# A nanobody against an acidic helical face of a HEPN domain protein

A protein surface that mixes carboxylates with exposed hydrocarbon poses an awkward chemical problem. Covering the nonpolar groups is favorable, but stripping water from the acids beside them is costly, and a binder has to reconcile the two within a few ångströms. The target here, a bacterial HEPN domain-containing protein, presents such a surface on its helices and an adjoining loop.

Target sequence: MTDNNKRPVETPAEWFRFADENWRVAERELTQDEPPARTICFLCQSAAEKYLKGYLIARGWTLEKTHDIIRLLELCQAHDSRFAALLPDGAVLNEYITAGRYLGDVSGETLERDDADEALRIVHSIRDMIFAPAPIANQ

The binder is a nanobody (VHH) of 116 residues, which starts as: QLQLVESGGGLVQAGGSMRLSCAASGTVRIRLMGWHRQAPGKQRELVAKIVDRYPDYDDSVKGRFTISRDNTKNTVYLQMNSLKVEDTAVYYCAAAKRRTGPWDYWGQGTQVTVSS

Modelled complex:
């Protein structure tokens, strides 16, 4: 059954569009001489959250208010077992749920370029899992 | 700074079990912990690694070894069951700041000897 009363922000396409915005800003900021690593990490968590929610909504999931990337990956795993490989990545991103909202970081006081780079690679892995192109038959 | 201290090695008969422990002390945040081993005359090889509660194993030990981690104490364990003579090696605890490595910190190693 098609939900004709869906608001724009509830469609998979709108979730992916907002995820893309966070991801593109994070990518651009990583190119700075002194990248804002905490902000980039937070945007990566936010982008991953939105990509995974869009994936789930496309498959009939009822939106759940959560920032927990591991939880979202476990739900995706029920549709595609390949998502299990991303669970360690989800644990990393979960550390960043509060990075842009609160001063200080319980496990480490300073996030660095390498942290931001790792977070962006995780977003790329999630995007690849969701949007993976066909195998390279058309090189 | 981080120091890793292994314990639990020793001599065991084939088919037996042994549990290794590795405690990390220091203030460095660690995302990845694991165990490597080096048999005489061979290169060091990864046995098992863990991020948070998500383990990964070398094929030679799957189903026999279990890695686990106590995140509150930065301690990692390796439960080794159904031990074989070819498991004889020095076992090294290792840790990394990033889940993708490199392995930044190493313990001194503990000998595991499996007799037939």
């Amino acid at each position: 059954m098609t939900d004709n009363n869906k608001r724009p922000v509830e469609t998979p396409a709108e979730w992916f569009r907002f995820a893309d915005e966070n991801w593109r800003v994070a990518e651009r900021e990583l190119t700075q001489d002194e990248p804002p690593a905490r902000t980039i990490c937070f945007l990566c968590q936010s982008a991953a959250e939105k990509y995974l929610k869009g994936y789930l909504i496309a498959r009939g999931w009822t939106l759940e208010k959560t920032h927990d990337i591991i939880r979202l990956l476990e739900l995706c795993q029920a549709h595609d077992s390949r998502f299990a490989a991303l669970l360690p990545d989800g644990a990393v991103l979960n550390e960043y749920i509060t990075a842009g909202r609160y001063l200080g970081d319980v496990s480490g006081e300073t996030l660095e370029r390498d942290d931001a780079d790792e977070a962006l690679r995780i977003v790329h892995s999630i995007r690849d899992m969701i949007f993976a192109p066909a195998p390279i038959a058309n090189q | 700074q981080l120091q890793l201290v292994e314990s639990g090695g020793g001599l065991v008969q084939a088919g037996g079990s042994m549990r290794l422990s590795c405690a990390a002390s220091g203030t460095v945040r660690i995302r990845l912990m694991g165990w490597h081993r080096q048999a005489p005359g061979k290169q060091r090889e990864l046995v098992a690694k863990i991020v948070d509660r998500y383990p990964d194993y070398d094929d030679s030990v799957k189903g026999r070894f279990t890695i686990s981690r106590d995140n509150t104490k930065n301690t990692v364990y390796l439960q080794m069951n159904s031990l074989k003579v070819e498991d004889t090696a020095v076992y090294y605890c290792a840790a990394a700041k990033r889940r993708t490595g490199p392995w930044d910190y190493w313990g001194q190693g503990t000998q595991v000897t499996v007799s037939s």

All structures and binding outcomes here are computed predictions, with no affinity measurement behind them. Residues are numbered sequentially along each chain, not by an antibody scheme. Each step makes one change to the running best and is judged against it.

## CDR1 and CDR2 against the helices

Step 1 makes the change Tyr54Leu in the binder's CDR2. The starting design cannot be placed reliably on the target, so Tyr54 has no assignable contacts. The predicted outcome for binding is a decline. The leucine variant is not reliably placed either, which leaves no structural explanation, and the start remains the running best.

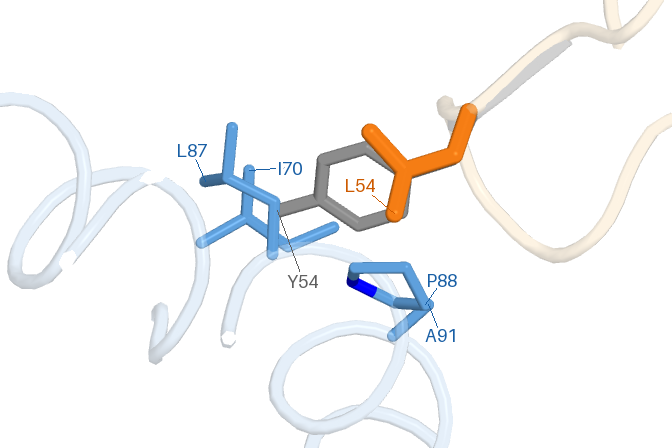
Tyr54Leu, with the old binder laid onto the new pose, showing the old side chain in gray, the new one in orange and the target's Ile70, Leu87, Pro88 and Ala91 in blue. Throughout, dashed lines are the polar contacts of just the one model drawn; the description keeps to bonds found in a majority of the models.

Step 2 is Arg31Ile in CDR1, where the arginine likewise has no defined partners. In summary, the prediction is a large improvement. The nanobody now settles into a definite pose, with its Ile31 against the target's Glu95. An arginine might seem the natural neighbor for a glutamate, but glutamate also has a hydrocarbon stem, and a compact nonpolar side chain probably fits against it better than a long, charged one. Ile31 is carried forward.

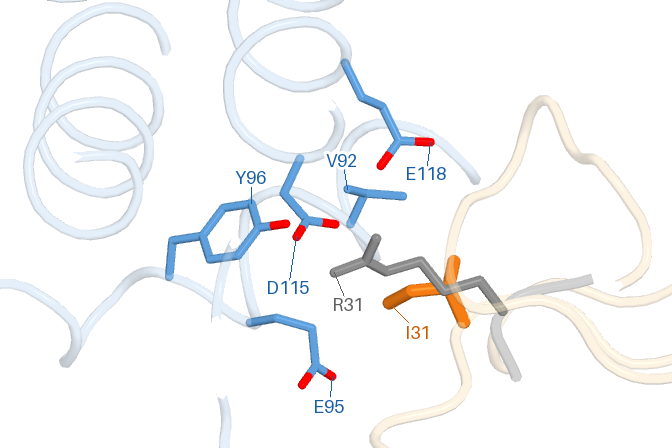
Arg31Ile, with the target's Val92, Glu95, Tyr96, Asp115 and Glu118.

Step 3, Tyr54Phe, removes the hydroxyl from a binder ring that now rests on the target's Ile70, Leu87 and Pro88. The variant shows improved predicted binding. Phenylalanine lies on the same residues, so the likely gain comes from covering this nonpolar patch without having to accommodate a polar group. Phe54 joins Ile31 in the running best.

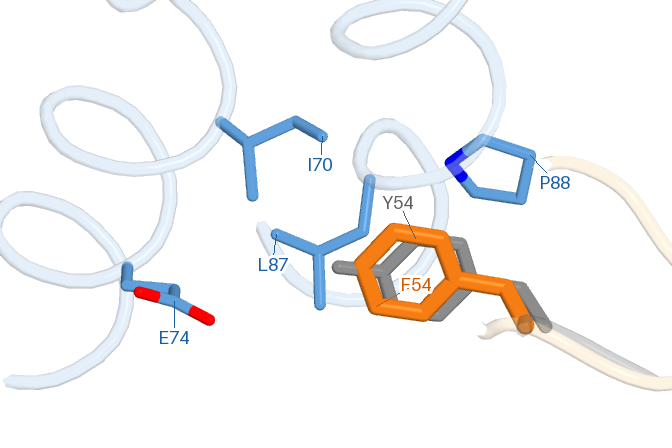
Tyr54Phe, with the target's Ile70, Glu74, Leu87 and Pro88.

Step 4, Phe54Val, puts a small branched side chain in place of the ring on the target's Ile70, Leu87 and Pro88. The modelled complex is much looser than with the running best. Valine still reaches those residues, and Ala91 too, but its neighbors rearrange. The binder's Val51 shifts from the target's Pro88 to Ala91, its Arg53 loses a salt bridge to Glu74, and its Arg98 leaves Asp114. The binder's Asp52 meets the target's Ile70 and comes close to the like charge of Glu95. The loop may have to move to bring so short a side chain onto the patch, spoiling the surrounding charge pairing.

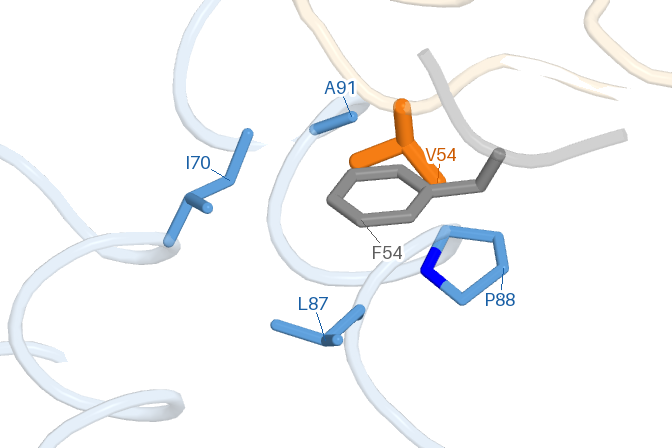
Phe54Val, with the target's Ile70, Leu87, Pro88 and Ala91.

## The arginines of the binding loops

Step 5, Arg29Thr, shortens a CDR1 residue that lies against the target's Glu95. If this change is built in, the target is predicted to find the nanobody a looser partner. Threonine only grazes the target's Glu95 and Glu109. It presumably lacks the reach to make a full contact, and it removes a positive charge from an acidic neighborhood. Arg29 stays.

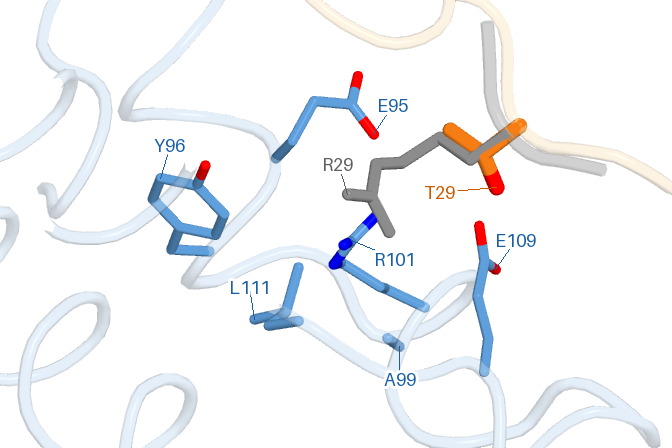
Arg29Thr, with the target's Glu95, Tyr96, Ala99, Arg101, Glu109 and Leu111.

Step 6, Arg53Gly, deletes the CDR2 side chain that forms a salt bridge with the target's Glu74. Should it be adopted, the target is expected to be held far more weakly. The model no longer finds a dependable pose. Loss of the salt bridge is a plausible cause, although glycine also frees the backbone, and this step alone cannot separate the two effects.

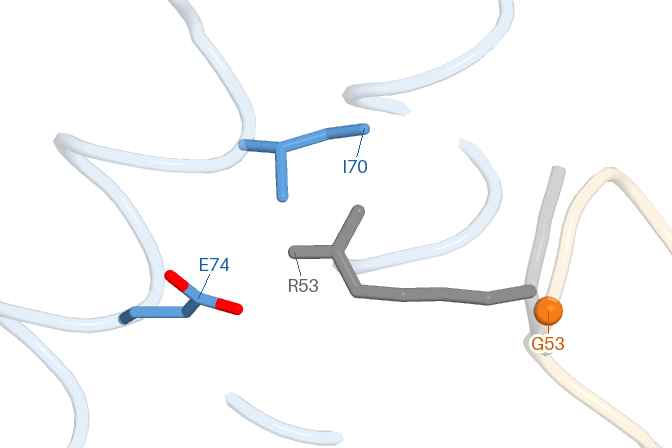
Arg53Gly, with the target's Ile70 and Glu74.

Step 7 makes the change Arg98Lys in CDR3. The arginine forms salt bridges with the target's Glu112 and Asp115 and lies against Asp114 and Glu118. The predicted outcome is a steep decline in binding. Lysine keeps the bridge to Asp115 and the contact with Asp114, adding a hydrogen bond to the latter's backbone, while the binder's Arg29 picks up the target's Ser107. Its contacts no longer include Glu112 or Glu118, however. Charge alone seems insufficient here, probably because a broad guanidinium group can span acids that a single ammonium group cannot.

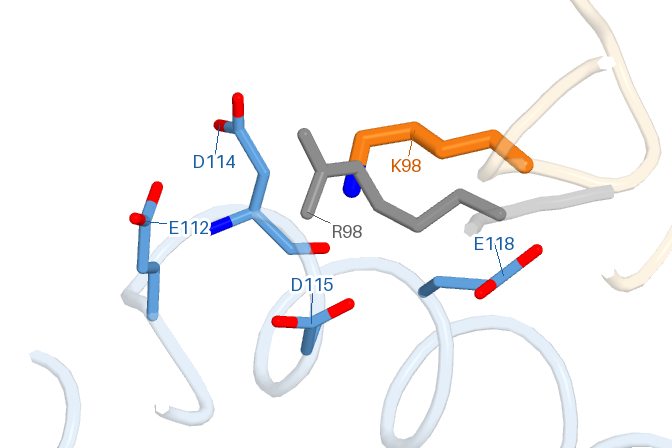
Arg98Lys, with the target's Glu112, Asp114, Asp115 and Glu118.

## Around the target's Val92

Step 8, Ile31Lys, puts a charge where the binder's isoleucine now touches the target's Val92 and Glu95. The computed result amounts to a setback. Lysine keeps those contacts, hydrogen bonds to the target's Tyr96 and forms salt bridges with its Asp115 and Glu118, and the binder's Arg29 gains a contact with the target's Ser107. The contacts look richer, so they do not explain the result. One possibility is that desolvating and immobilizing the lysine costs more than the new bonds return.

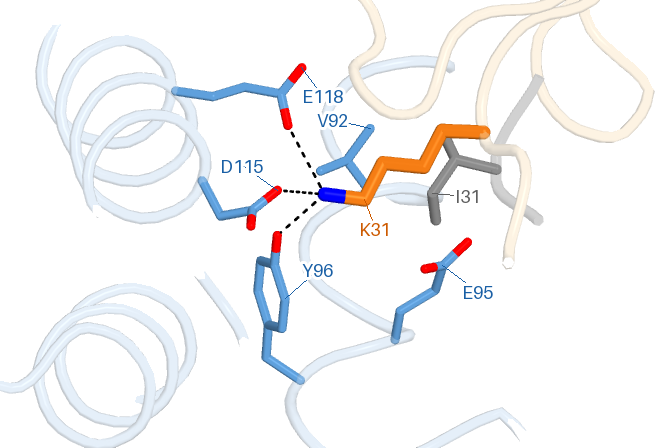
Ile31Lys, with the target's Val92, Glu95, Tyr96, Asp115 and Glu118.

Step 9 is Arg99Phe in CDR3. This arginine lies across the target's Pro88 and Val92, forms a salt bridge with Asp89 and makes a backbone hydrogen bond to Glu118. The variant shows reduced binding in the prediction. Phenylalanine retains Pro88 and the backbone bond but loses Val92 and Asp89. A rigid ring apparently follows this surface poorly, giving up the salt bridge with no better packing in exchange.

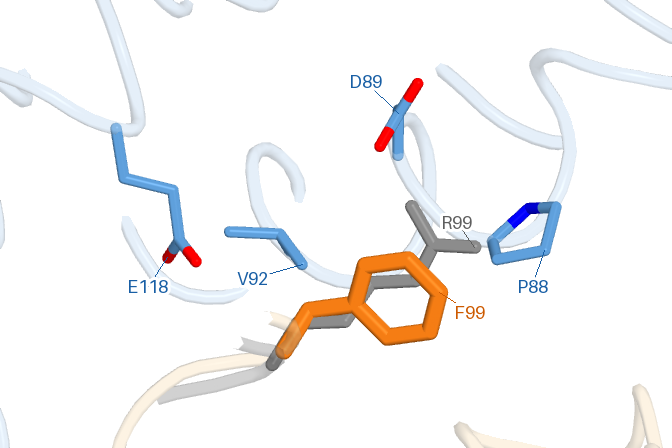
Arg99Phe, with the target's Pro88, Asp89, Val92 and Glu118.

Step 10, Ile31Tyr, places an aromatic ring where the binder's isoleucine meets the target's Val92 and Glu95. The complex is predicted to be far looser than with the running best. No trustworthy pose remains, so there are no new contacts to inspect. Since arginine, lysine and tyrosine all fare worse than isoleucine, the simplest reading is that this position suits a compact nonpolar side chain better than a longer one with a polar end. Ile31 is retained.

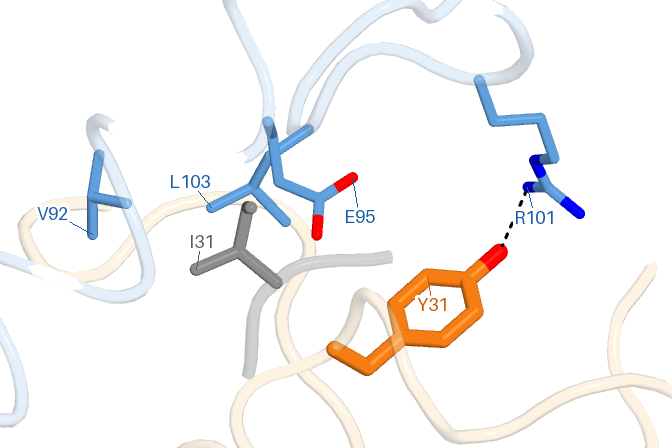
Ile31Tyr, with the target's Val92, Glu95, Arg101 and Leu103.

## The edge of CDR1 and the CDR2 loop

Step 11, Thr27Asn, alters a CDR1 residue that just brushes the target's Gly108. With this change built in, the target is predicted to find the nanobody an essentially unchanged partner. Asparagine skims Val106, Ser107 and Gly108 in the target's loop without engaging them firmly. The position appears to be peripheral, with one small polar residue serving about as well as the other, and the running best keeps Thr27.

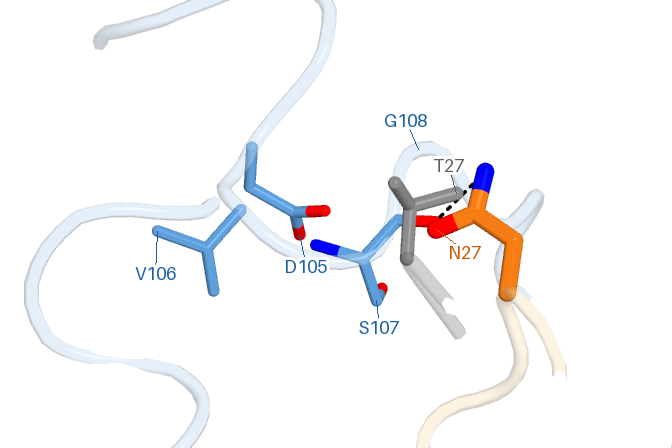
Thr27Asn, with the target's Asp105, Val106, Ser107 and Gly108.

Step 12, Val51Lys, replaces a CDR2 valine that sits against the target's Pro88. Should it be adopted, the modelled hold on the target becomes much weaker. The nanobody can no longer be positioned with confidence. A proline ring offers nothing to pair with a charge, so lysine's length and polarity may both be out of place, however acidic the wider site is.

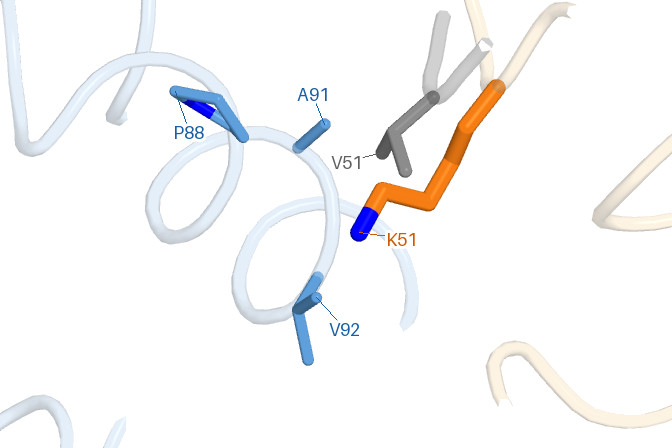
Val51Lys, with the target's Pro88, Ala91 and Val92.

Step 13 makes the change Arg53Ile, exchanging the binder's salt bridge to the target's Glu74 for a branched hydrocarbon. The outcome for predicted binding is a large decline. Isoleucine finds no consistent partner, and a new contact between the binder's Arg29 and the target's Glu109 does not compensate. Because isoleucine does not free the backbone as glycine does, the missing salt bridge becomes the likelier cause in both variants.

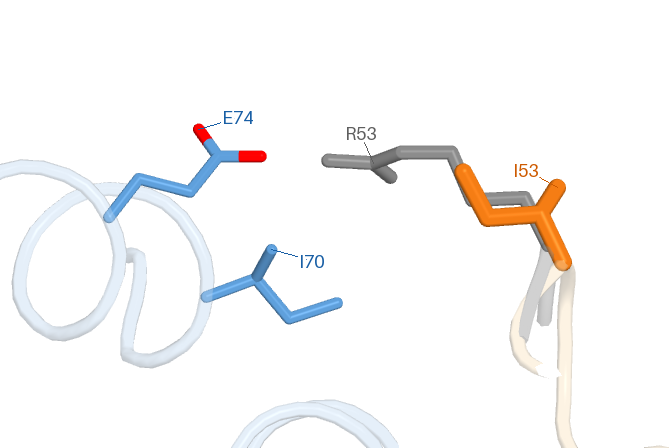
Arg53Ile, with the target's Ile70 and Glu74.

Step 14, Asp52Arg, reverses the charge of a CDR2 residue that touches the target's Ala91. In sum, the prediction is a severe setback. The pose becomes uncertain, so any explanation is tentative. Arginine may be too large for the space beside the alanine, or the aspartate may help to shape CDR2. The running best still carries only Arg31Ile and Tyr54Phe.

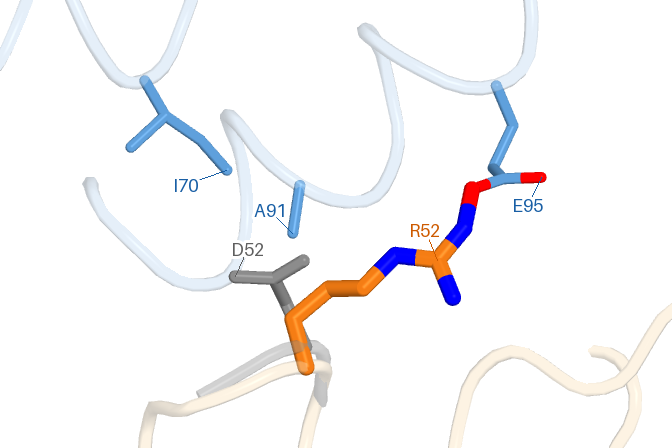
Asp52Arg, with the target's Ile70, Ala91 and Glu95.

## Around the target's Pro88 and Ile70

Step 15, Arg99Leu, replaces the binder arginine that covers the target's Pro88 and Val92, pairs with Asp89 and makes a backbone hydrogen bond to Glu118. The variant shows improved binding in the model. Leucine keeps Pro88, Val92 and the backbone bond, and it rests against Asp89 without the charge pairing. Elsewhere, the binder's Asp52 loses touch with the target's Ala91. The arginine's useful part was probably its aliphatic stem, which leucine replaces better than phenylalanine does, since the ring misses Val92. Leu99 is carried forward.

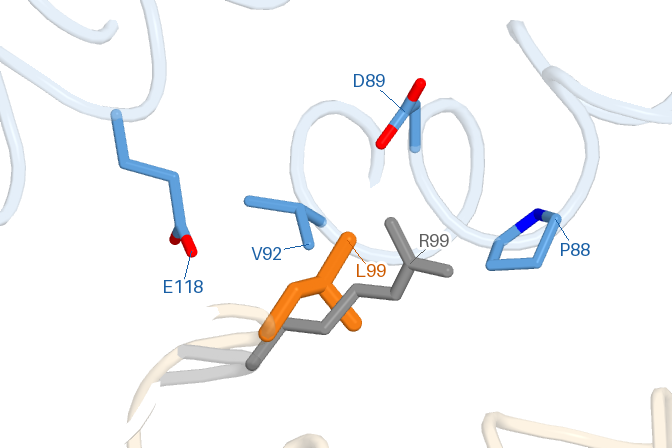
Arg99Leu, with the target's Pro88, Asp89, Val92 and Glu118.

Step 16, Phe54Tyr, adds a hydroxyl to the binder ring on the target's Ile70, Leu87 and Pro88, now with Leu99 present. The complex is expected to be looser than with the running best. Tyrosine holds Ile70 and Leu87 and gains a hydrogen bond to the target's Glu74, but it comes off Pro88. This agrees with step 3 and suggests that the hydrogen bond is worth less than a fully nonpolar fit.

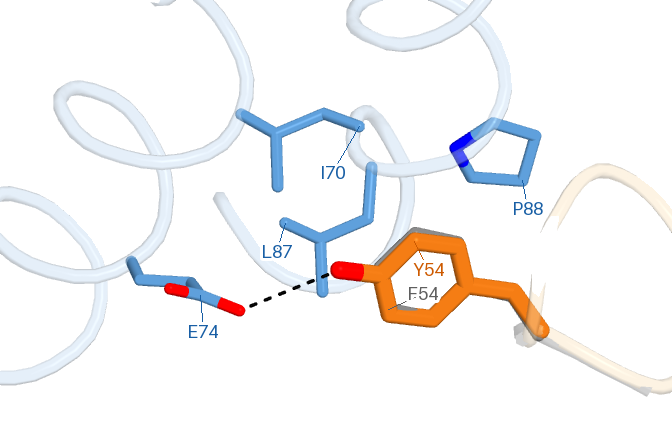
Phe54Tyr, with the target's Ile70, Glu74, Leu87 and Pro88.

Step 17, Phe54Leu, swaps the same ring on Ile70, Leu87 and Pro88 for an aliphatic side chain. If it is introduced, the target is predicted to find the nanobody a looser partner. Leucine touches only Ile70 and Leu87. The binder's Arg53 gains a salt bridge to the target's Asp68 and a contact with Ile70, but CDR3 is disturbed. There Arg98 settles against the target's Asp115 while losing Glu112 and Glu118, and Leu99 leaves the target's Asp89. As with valine, a smaller side chain seems to alter how the whole nanobody sits.

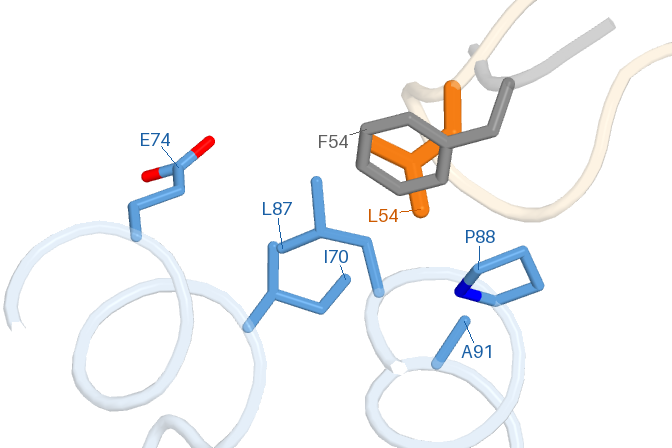
Phe54Leu, with the target's Ile70, Glu74, Leu87, Pro88 and Ala91.

Step 18, Arg53Leu, puts leucine in place of the binder arginine paired with the target's Glu74. Should it be adopted, the target is predicted to be held much more weakly. Leucine makes no lasting contact. The binder's Arg29 and Asp52 pick up the target's Glu109 and Ala91, respectively, while its Leu99 loses the target's Asp89. Glycine, isoleucine and leucine all point to the charge pair with Glu74 as the likely contribution of this position.

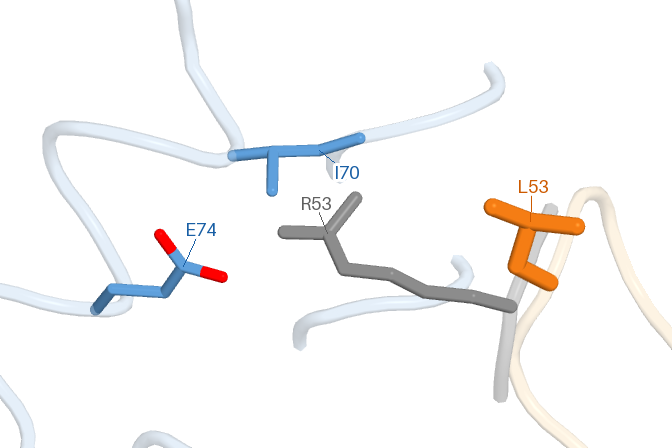
Arg53Leu, with the target's Ile70 and Glu74.

## The whole interface

The best design of the series combines Arg31Ile, Tyr54Phe and Arg99Leu. Its predicted binding ranks far above that of the start, although its modelled interface is only moderately certain.

Final sequence: QLQLVESGGGLVQAGGSMRLSCAASGTVRIILMGWHRQAPGKQRELVAKIVDRFPDYDDSVKGRFTISRDNTKNTVYLQMNSLKVEDTAVYYCAAAKRLTGPWDYWGQGTQVTVSS

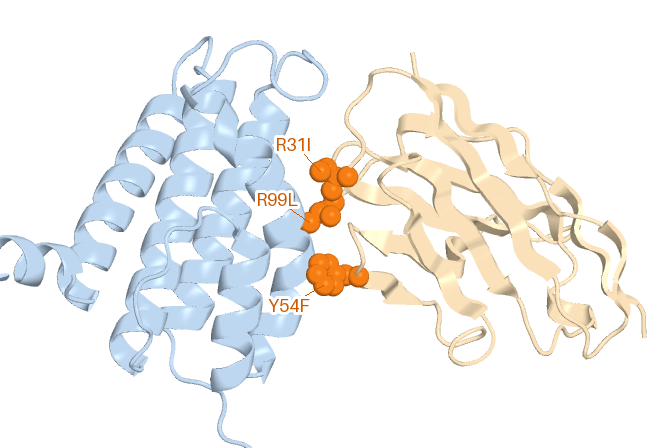
The whole final complex, with the target in pale blue, the binder in pale orange and the side chains that differ from the start as orange spheres.

The predictions favor a binder with closely fitted nonpolar side chains on the target's helices. Phenylalanine at binder position 54 covers the target's Ile70, Leu87 and Pro88, isoleucine at 31 meets Val92 and Glu95, and valine at 51 rests on Pro88. Leucine at 99 lies over the target's Pro88, Asp89 and Val92 while keeping the backbone hydrogen bond to Glu118.

Around these contacts, the predictions favor arginines that reach particular acids. The binder's Arg53 pairs with the target's Glu74, and its Arg98 with Glu112 and Asp115. In the final model its Arg29 lies on the target's Glu95, pairs with Asp115 and makes a backbone hydrogen bond to Glu109. The binder's Lys97 also pairs with Glu109, though no step tests it.

The models disfavor uncharged replacements at binder position 53, threonine at 29 and even lysine at 98. They also disfavor a hydroxyl or a smaller side chain at 54, an aromatic ring at 31 or 99, and long cations at 31, 51 or 52. Acidic as this target is, the predictions favor positive charge only at selected positions, and a snug nonpolar side chain where the binder lies over its exposed hydrocarbon.